# Design review: a minibinder against a Roseobacteraceae DUF4174 protein

The binder covers a mixed surface on a DUF4174 domain-containing protein from Roseobacteraceae: a loop bearing tryptophan and leucine, and beside it a helix rich in charged side chains.

Target sequence: MSFKVLTTLVALQLAVAAPLAAQPADNALGGAASPAVPSTLQILDAADVDLDSYLWTKRVLVVFADTPADPRYIEQMRMLTDRPSDLLERDVIVVTDTAPSERTPPRRTLRPRGFALVLVDKDGGVKLRKPSPWSTREISRSIDKTPLRRDEIRERGGGTLGR

Starting binder, 73 residues: SLSEKQKRAIEVIEKDRDKFPEPIRLMFRVAKRKIERGEFDEAKEMIRKMSKKWTENPLAQEKFKELLEILEQ

Predicted structure:
Amino acid sequence: MSFKVLTTLVALQLAVAAPLAAQPADNALGGAASPAVPSTLQILDAADVDLDSYLWTKRVLVVFADTPADPRYIEQMRMLTDRPSDLLERDVIVVTDTAPSERTPPRRTLRPRGFALVLVDKDGGVKLRKPSPWSTREISRSIDKTPLRRDEIRERGGGTLGR
Amino acid sequence: SLSEKQKRAIEVIEKDRDKFPEPIRLMFRVAKRKIERGEFDEAKEMIRKMSKKWTENPLAQEKFKELLEILEQ
Repeated sequence: MSFKVLTTLVALQLAVAAPLAAQPADNALGGAASPAVPSTLQILDAADVDLDSYLWTKRVLVVFADTPADPRYIEQMRMLTDRPSDLLERDVIVVTDTAPSERTPPRRTLRPRGFALVLVDKDGGVKLRKPSPWSTREISRSIDKTPLRRDEIRERGGGTLGR
Repeated sequence: SLSEKQKRAIEVIEKDRDKFPEPIRLMFRVAKRKIERGEFDEAKEMIRKMSKKWTENPLAQEKFKELLEILEQ
């Protein structure tokens, strides 16, 4: 079995035990079992990321630490993976960088010190930079205050005449 | 009321907008609002940045070029 493939599948929204074309028994109740499209938060290694490729498509939440053992990094990642739906709704991907010596493209651009939580909005602007972990709800509230998010909500709520 | 420059730019933005993918449409919505407010330098910078990064859509590139010509006037 190839764990390399499994890593991709886990990042790719495997929210159910199987992509369940054939698992009727799991839902026991059956009735409303059109499975919601499984959504998982994308978590990418900063070494593989070009921030500009996400321009106007995604918000990029970058979690920097000096080592993967940093307690702030561990706590931040636990928070993000425990409750991904608010970030997914806001088109957020997560990028991790726990090795300053690699001098990844996001690290060169954003120039963190120690642990840093950085949000790059869809326009390429940094909208949040924090030295400590934040919950997904706190991050989402910060996103919701931005003009871009207000525009998105307005367009989803009925176009320019909405709201 | 809007100037002729603003009206021309908005018309270019709105023409065939449904033919573009969401990232391009989002950027155009933001640019349109800046143009409506007379913030032309900011609109130009957004369009230039997108033009450098979104080179694989020739219809969008034509629209970017046309918008920049209008906004430079």

All structures and outcomes here come from structure prediction, with no binding measured.

At the start, binder residues Pro23, Leu26, Met27 and Val30 on helix 2, with Met46 and Met50 on helix 3, gather around the target's Trp56. The binder's Arg29 and Arg33 pair with Asp151 on the target helix, while its Lys49 and Lys53 meet target Leu55 and Asp52. Each step makes one swap in the incumbent, the best design so far.

## Around Trp56 and the charged helix

Step 1, Leu26Lys, is predicted to bind worse. The binder's leucine lies against target Trp56 and Lys122, and with lysine in its place the complex cannot be modelled reliably. A positive charge is probably costly to bury so near another lysine. The starting design remains the incumbent.

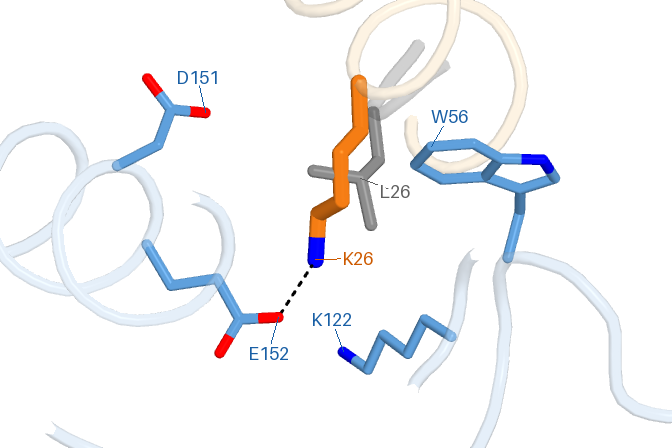
Leu26Lys, with the old side chain in gray, the new one in orange, and target Trp56, Lys122, Asp151 and Glu152 in blue. In every panel, a dashed line is a polar contact in that particular model; the text follows the consensus of the predictions, so the two can differ.

Arg33Phe, in step 2, leaves computed binding about level and is not kept. Arginine forms a salt bridge with target Asp151 but sits near the like-charged Arg154, whereas phenylalanine makes no lasting contact. New salt bridges from binder Arg17 to target Glu155 and from binder Glu22 to target Arg156 may offset the loss.

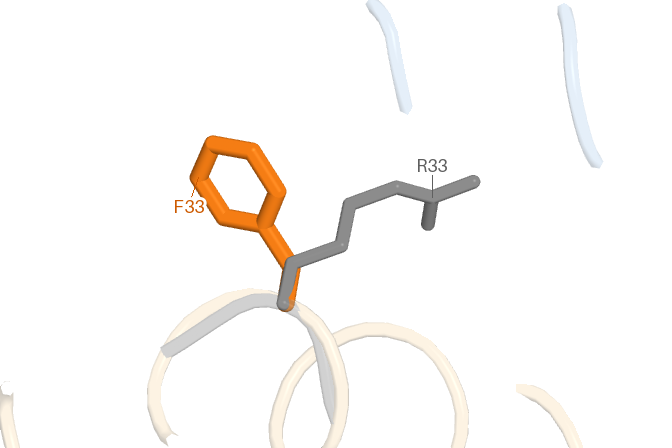
Arg33Phe, with no target residue near enough to be drawn.

With Val30Ile in step 3, predicted affinity decreases. Valine touches only Trp56 on the target; isoleucine also reaches Leu148 and Asp151, and the binder moves. The added methyl group may push the partners out of a better fit, so that wider contact brings no benefit. Valine stays.

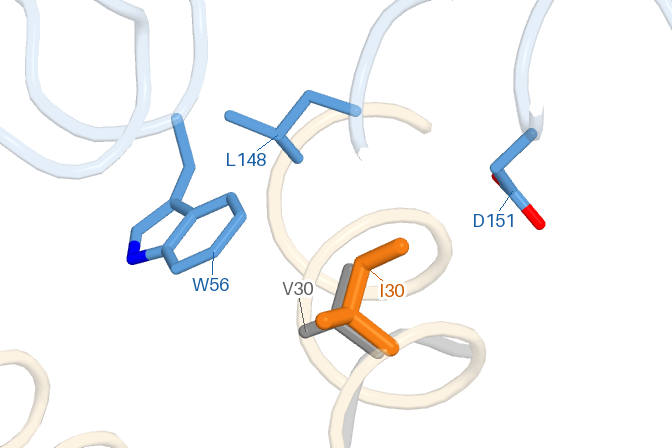
Val30Ile beside target Trp56, Leu148 and Asp151.

Step 4, Met27Val, is computed to be roughly neutral. Both side chains offer a nonpolar surface to target Trp56. As the binder resettles, its Lys53 trades contact with target Asp52 for a hydrogen bond to the backbone of target Ser53. The incumbent is unchanged.

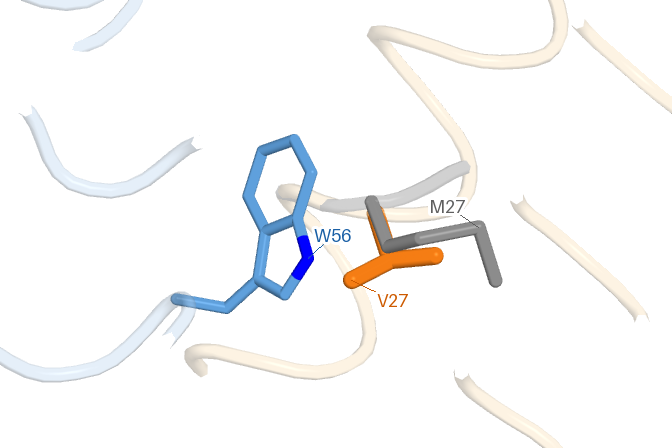
Met27Val next to target Trp56.

The modelled interface deteriorates with Leu26Trp in step 5. Tryptophan retains the contacts with target Trp56 and Lys122, adds Leu148 and Glu152, and hydrogen-bonds to Asp151. The binder shifts, however, and its Lys53 stops resting on target Asp52 and bonds to the target backbone at Ser53 and Leu55. Making room for the ring may cost more than these contacts return, and leucine is retained.

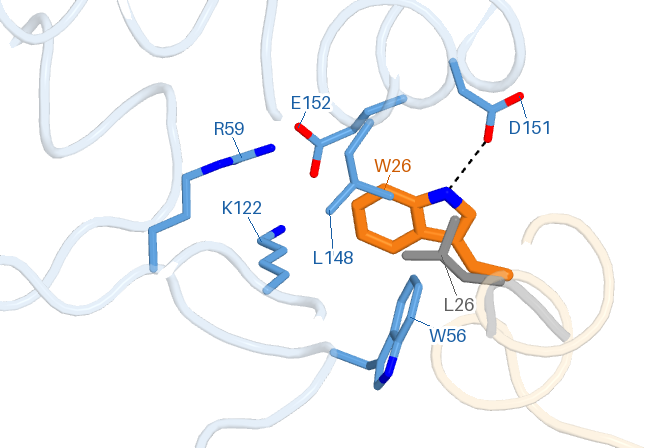
Leu26Trp among target Trp56, Arg59, Lys122, Leu148, Asp151 and Glu152.

In step 6, Met46Trp, computed binding goes down sharply. This helix 3 methionine rests against target Trp56, and the variant has no dependable placement on the target. A rigid double ring probably cannot fit the space that a flexible chain fills. The swap is dropped.

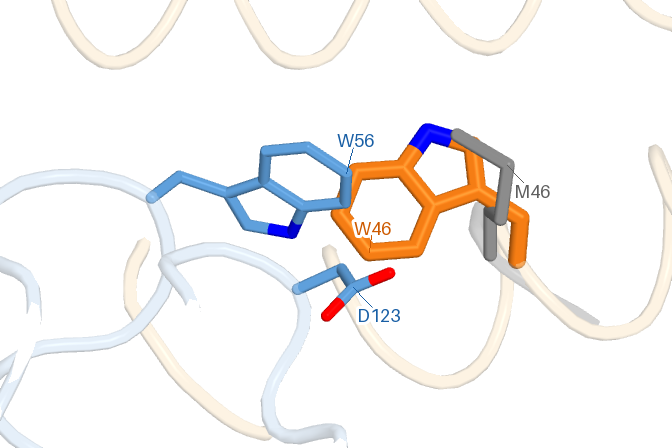
Met46Trp with target Trp56 and Asp123.

Leu26Arg, step 7, is computed to be unfavorable. Arginine keeps leucine's target partners, reaches Leu148, hydrogen-bonds to the Trp56 backbone and pairs with Glu152. It also brings positive charge close to target Lys122, and binder Arg29 loses its salt bridge to target Asp151. These costs appear to outweigh the gains, so the incumbent stands.

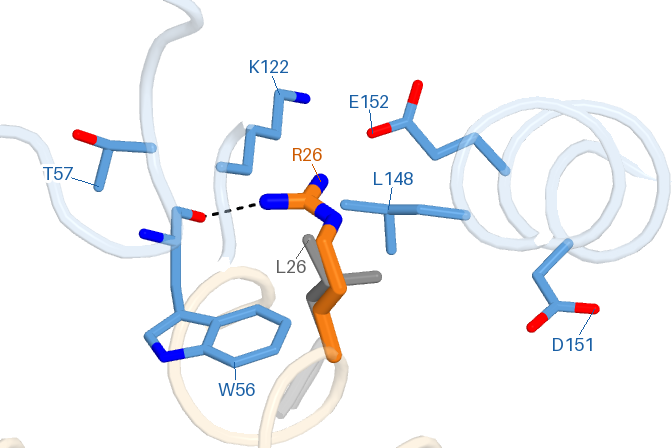
Leu26Arg among target Trp56, Thr57, Lys122, Leu148, Asp151 and Glu152.

Predicted affinity increases in step 8 with Arg33Lys, which becomes the incumbent. The binder repositions, and residue 33 loses its salt bridge to target Asp151 while remaining near the positive Arg154. These contacts do not explain the gain.

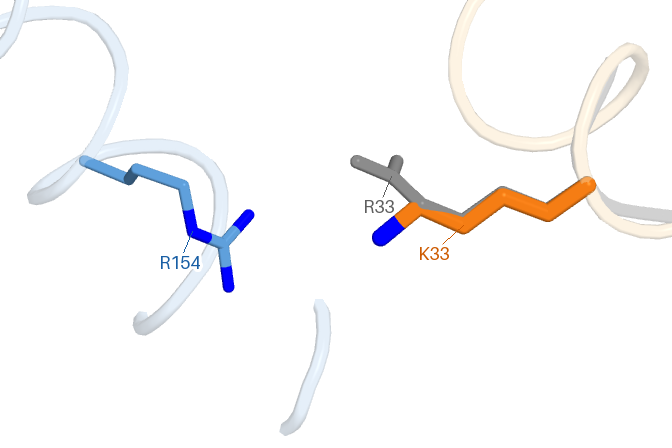
Arg33Lys near target Arg154.

## Binder helix 2 and the loop before it

Step 9 brings Met27Ile, and the variant is predicted to bind worse. Isoleucine still meets target Trp56, though the binder's position changes. Side-chain shape may matter, but branching alone is no explanation, since valine is tolerated in the starting design. Methionine is kept.

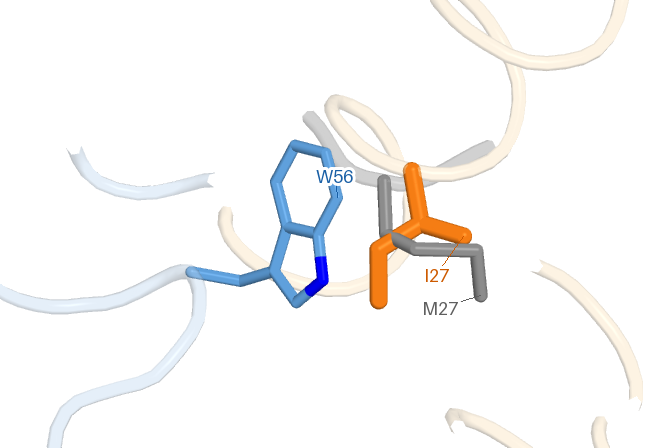
Met27Ile beside target Trp56.

Asp18Asn makes little difference to predicted affinity in step 10 and is set aside. Neither residue at this binder loop position holds a steady contact with the target. Although the binder moves, the negative charge seems dispensable for the interface.

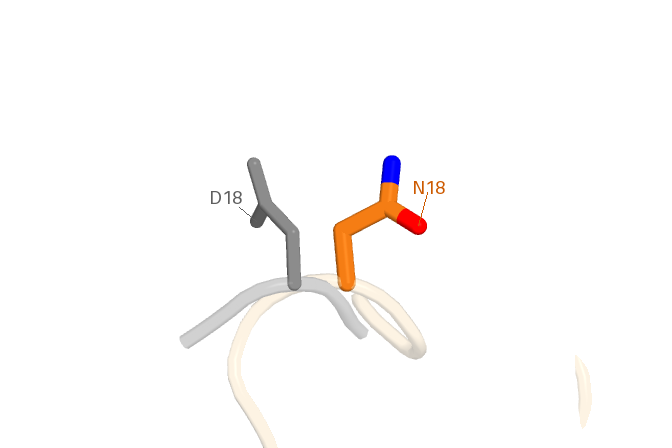
Asp18Asn, with no target residue within drawing range.

The modelled interface improves in step 11 with Pro23Ser, and the swap is carried forward. Near the start of helix 2, serine touches target Trp56 and Thr57 just as proline does. In the adjusted pose, binder Glu22 gains a salt bridge to target Arg156 and binder Met50 reaches target Leu55. The benefit may be indirect, with a smaller, less constrained residue letting the helices settle more closely.

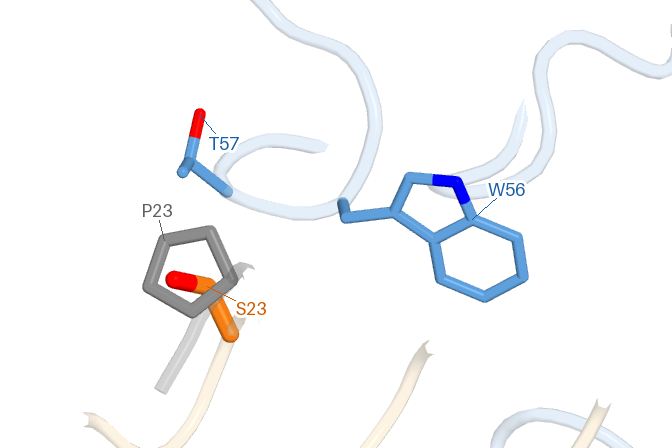
Pro23Ser with target Trp56 and Thr57.

For Leu26Gln in step 12, computed binding is about the same. In this incumbent, leucine lies against target Trp56, Leu148, Asp151 and Glu152. Glutamine still touches Trp56 and hydrogen-bonds to Asp151, Glu152 and the Leu148 backbone, while binder Glu22 loses its bridge to target Arg156. The hydrogen bonds plausibly repay the cost of burying a neutral amide, but no more, and leucine stays.

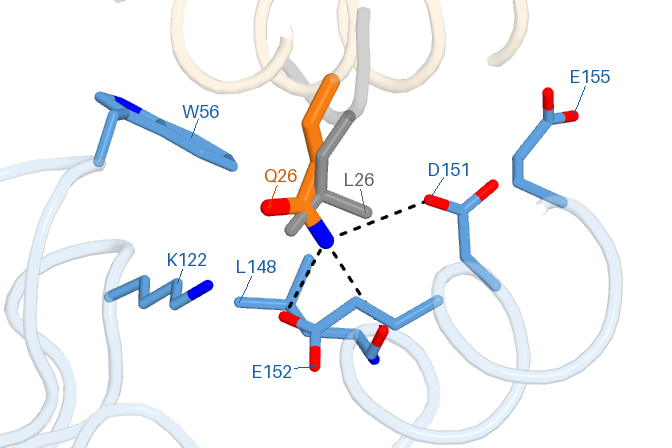
Leu26Gln among target Trp56, Lys122, Leu148, Asp151, Glu152 and Glu155.

Step 13 reverses a charge with Glu22Arg, and predicted affinity hardly moves. Glutamate pairs with target Arg156 but lies near the acidic Asp91 and Glu152. Arginine pairs with Asp91 instead and lies near the target's basic Lys122 and Arg156. Either charge meets both attraction and repulsion, which may explain the tie. The incumbent keeps glutamate.

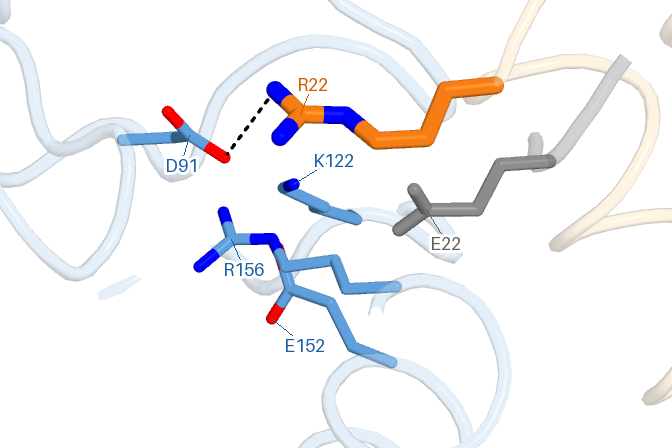
Glu22Arg with target Asp91, Lys122, Glu152 and Arg156.

Met27Trp, in step 14, is computed to be strongly unfavorable and is discarded. Methionine sits against target Trp56, but with tryptophan no trustworthy bound arrangement emerges. The indole likely exceeds the room available.

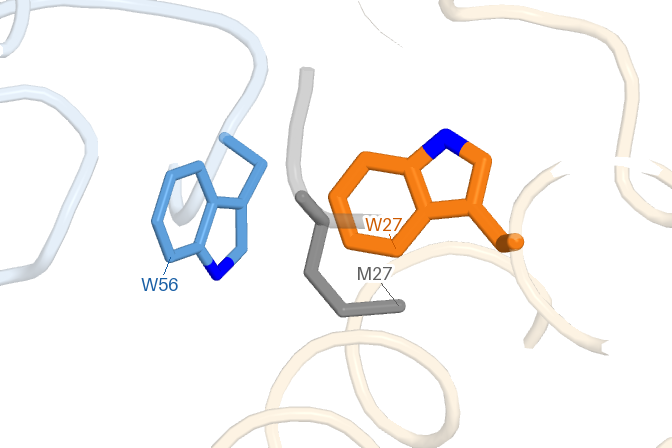
Met27Trp alongside target Trp56.

Computed binding goes up with Met27Phe in step 15, making it the incumbent. Target Trp56 remains this position's partner, and the binder adjusts around it. A single flat ring may suit the target's indole better than the aliphatic side chains do, while avoiding the bulk of tryptophan.

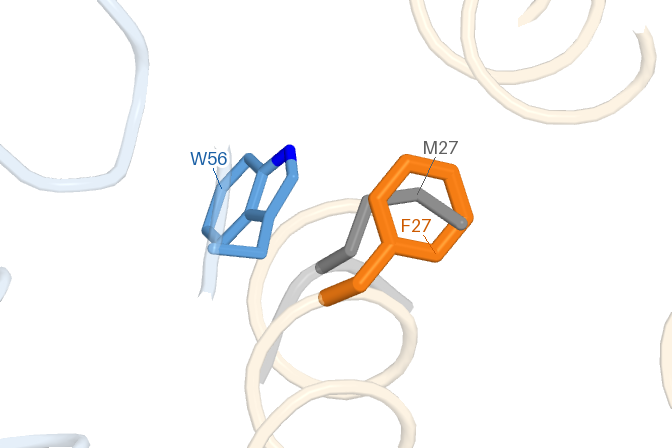
Met27Phe alongside target Trp56.

## The flanks at Asp52 and Arg156, and the center between them

In step 16, Lys53Asn, predicted affinity decreases. Both versions of this helix 3 residue touch target Asp52, but the binder moves, parting its Met50 from target Leu55 and its Trp54 from target Trp56. Lysine's length and positive charge may help hold this edge near the aspartate, supporting the nonpolar contacts close by. Lysine remains.

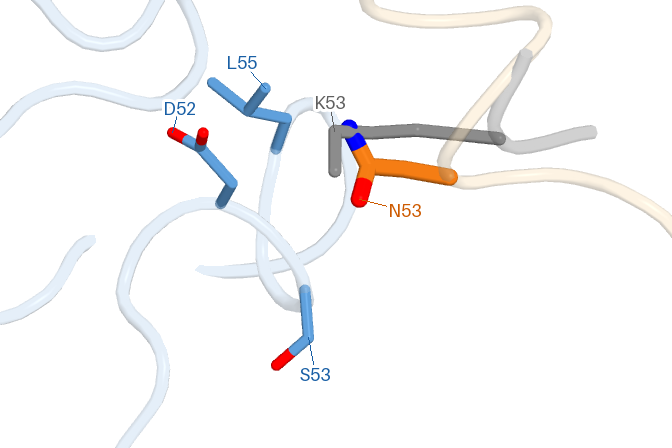
Lys53Asn with target Asp52, Ser53 and Leu55.

Step 17 applies Glu22Arg to the incumbent carrying Phe27, and here it is predicted to bind worse. Arginine gives up glutamate's salt bridge to target Arg156 and stays near that positive charge, this time without pairing with Asp91. As the pose changes, binder Ser23 and Trp54 lose target Trp56, and binder Met50 loses target Leu55. A swap that is neutral in one background can thus be costly in another, and this one is not adopted.

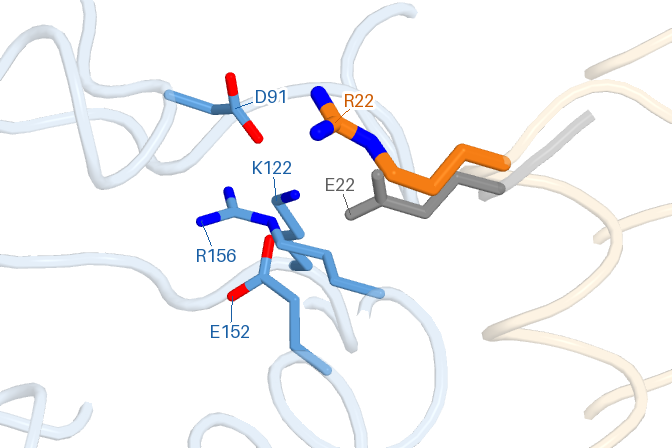
Glu22Arg shown with target Asp91, Lys122, Glu152 and Arg156.

With Leu26Ala in step 18, the modelled interface deteriorates. Leucine spans target Trp56, Leu148, Asp151 and Glu152, while alanine only grazes Trp56. The displaced binder gains a salt bridge from its Arg29 to target Asp151 and draws its Glu22 away from acidic target neighbors, but its Arg17 no longer pairs with target Glu155. Alanine probably leaves a gap between the target's loop and helix, and the incumbent holds.

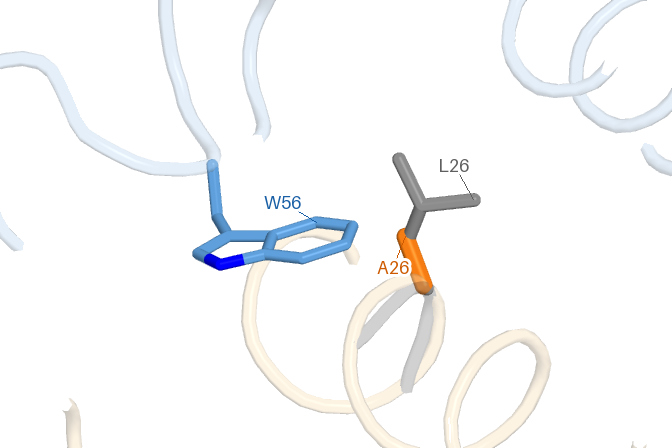
Leu26Ala near target Trp56.

## The whole interface

The best design is the incumbent from step 15, Pro23Ser/Met27Phe/Arg33Lys. It is predicted to bind far better than the start, and its interface is modelled with confidence.

Final sequence: SLSEKQKRAIEVIEKDRDKFPESIRLFFRVAKKKIERGEFDEAKEMIRKMSKKWTENPLAQEKFKELLEILEQ

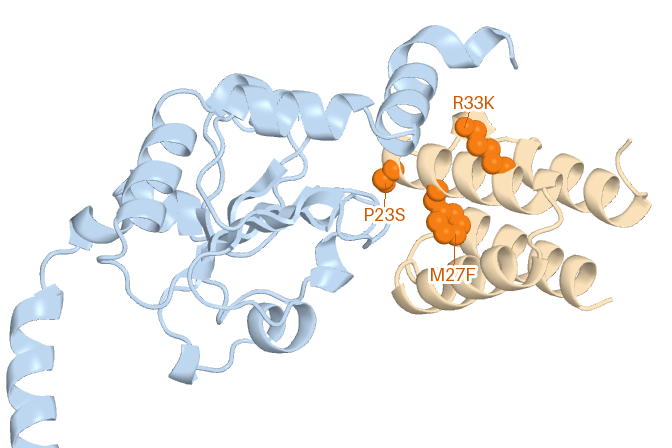
The final complex, with the target in pale blue, the binder in pale orange, and binder side chains Ser23, Phe27 and Lys33 as orange spheres.

The predictions favor a closely fitted, mostly nonpolar cup around target Trp56, formed by binder Ser23, Leu26, Phe27, Val30, Met46, Met50 and Trp54. Position 26 suits a medium-sized, uncharged side chain that reaches across to the target helix, with leucine and glutamine about equal. Phenylalanine does best at 27, serine is preferred to proline at 23, and valine to isoleucine at 30.

Around the cup, the favored design uses complementary charges. Binder Arg17, Arg25 and Arg29 pair with target Glu155, and binder Glu22 with target Arg156. Binder Lys33 pairs with target Asp151 in the final model, although that bridge is absent when the swap is first made. On the other flank, binder Lys49 pairs with target Asp52, which binder Lys53 also touches.

The predictions argue against tryptophan at binder positions 26, 27 and 46, positive charge or alanine at 26, isoleucine at 27 or 30, asparagine at 53, and arginine at 22 once Phe27 is present. Around Trp56, they favor side chains that fit the available space over ones that merely touch more of the target.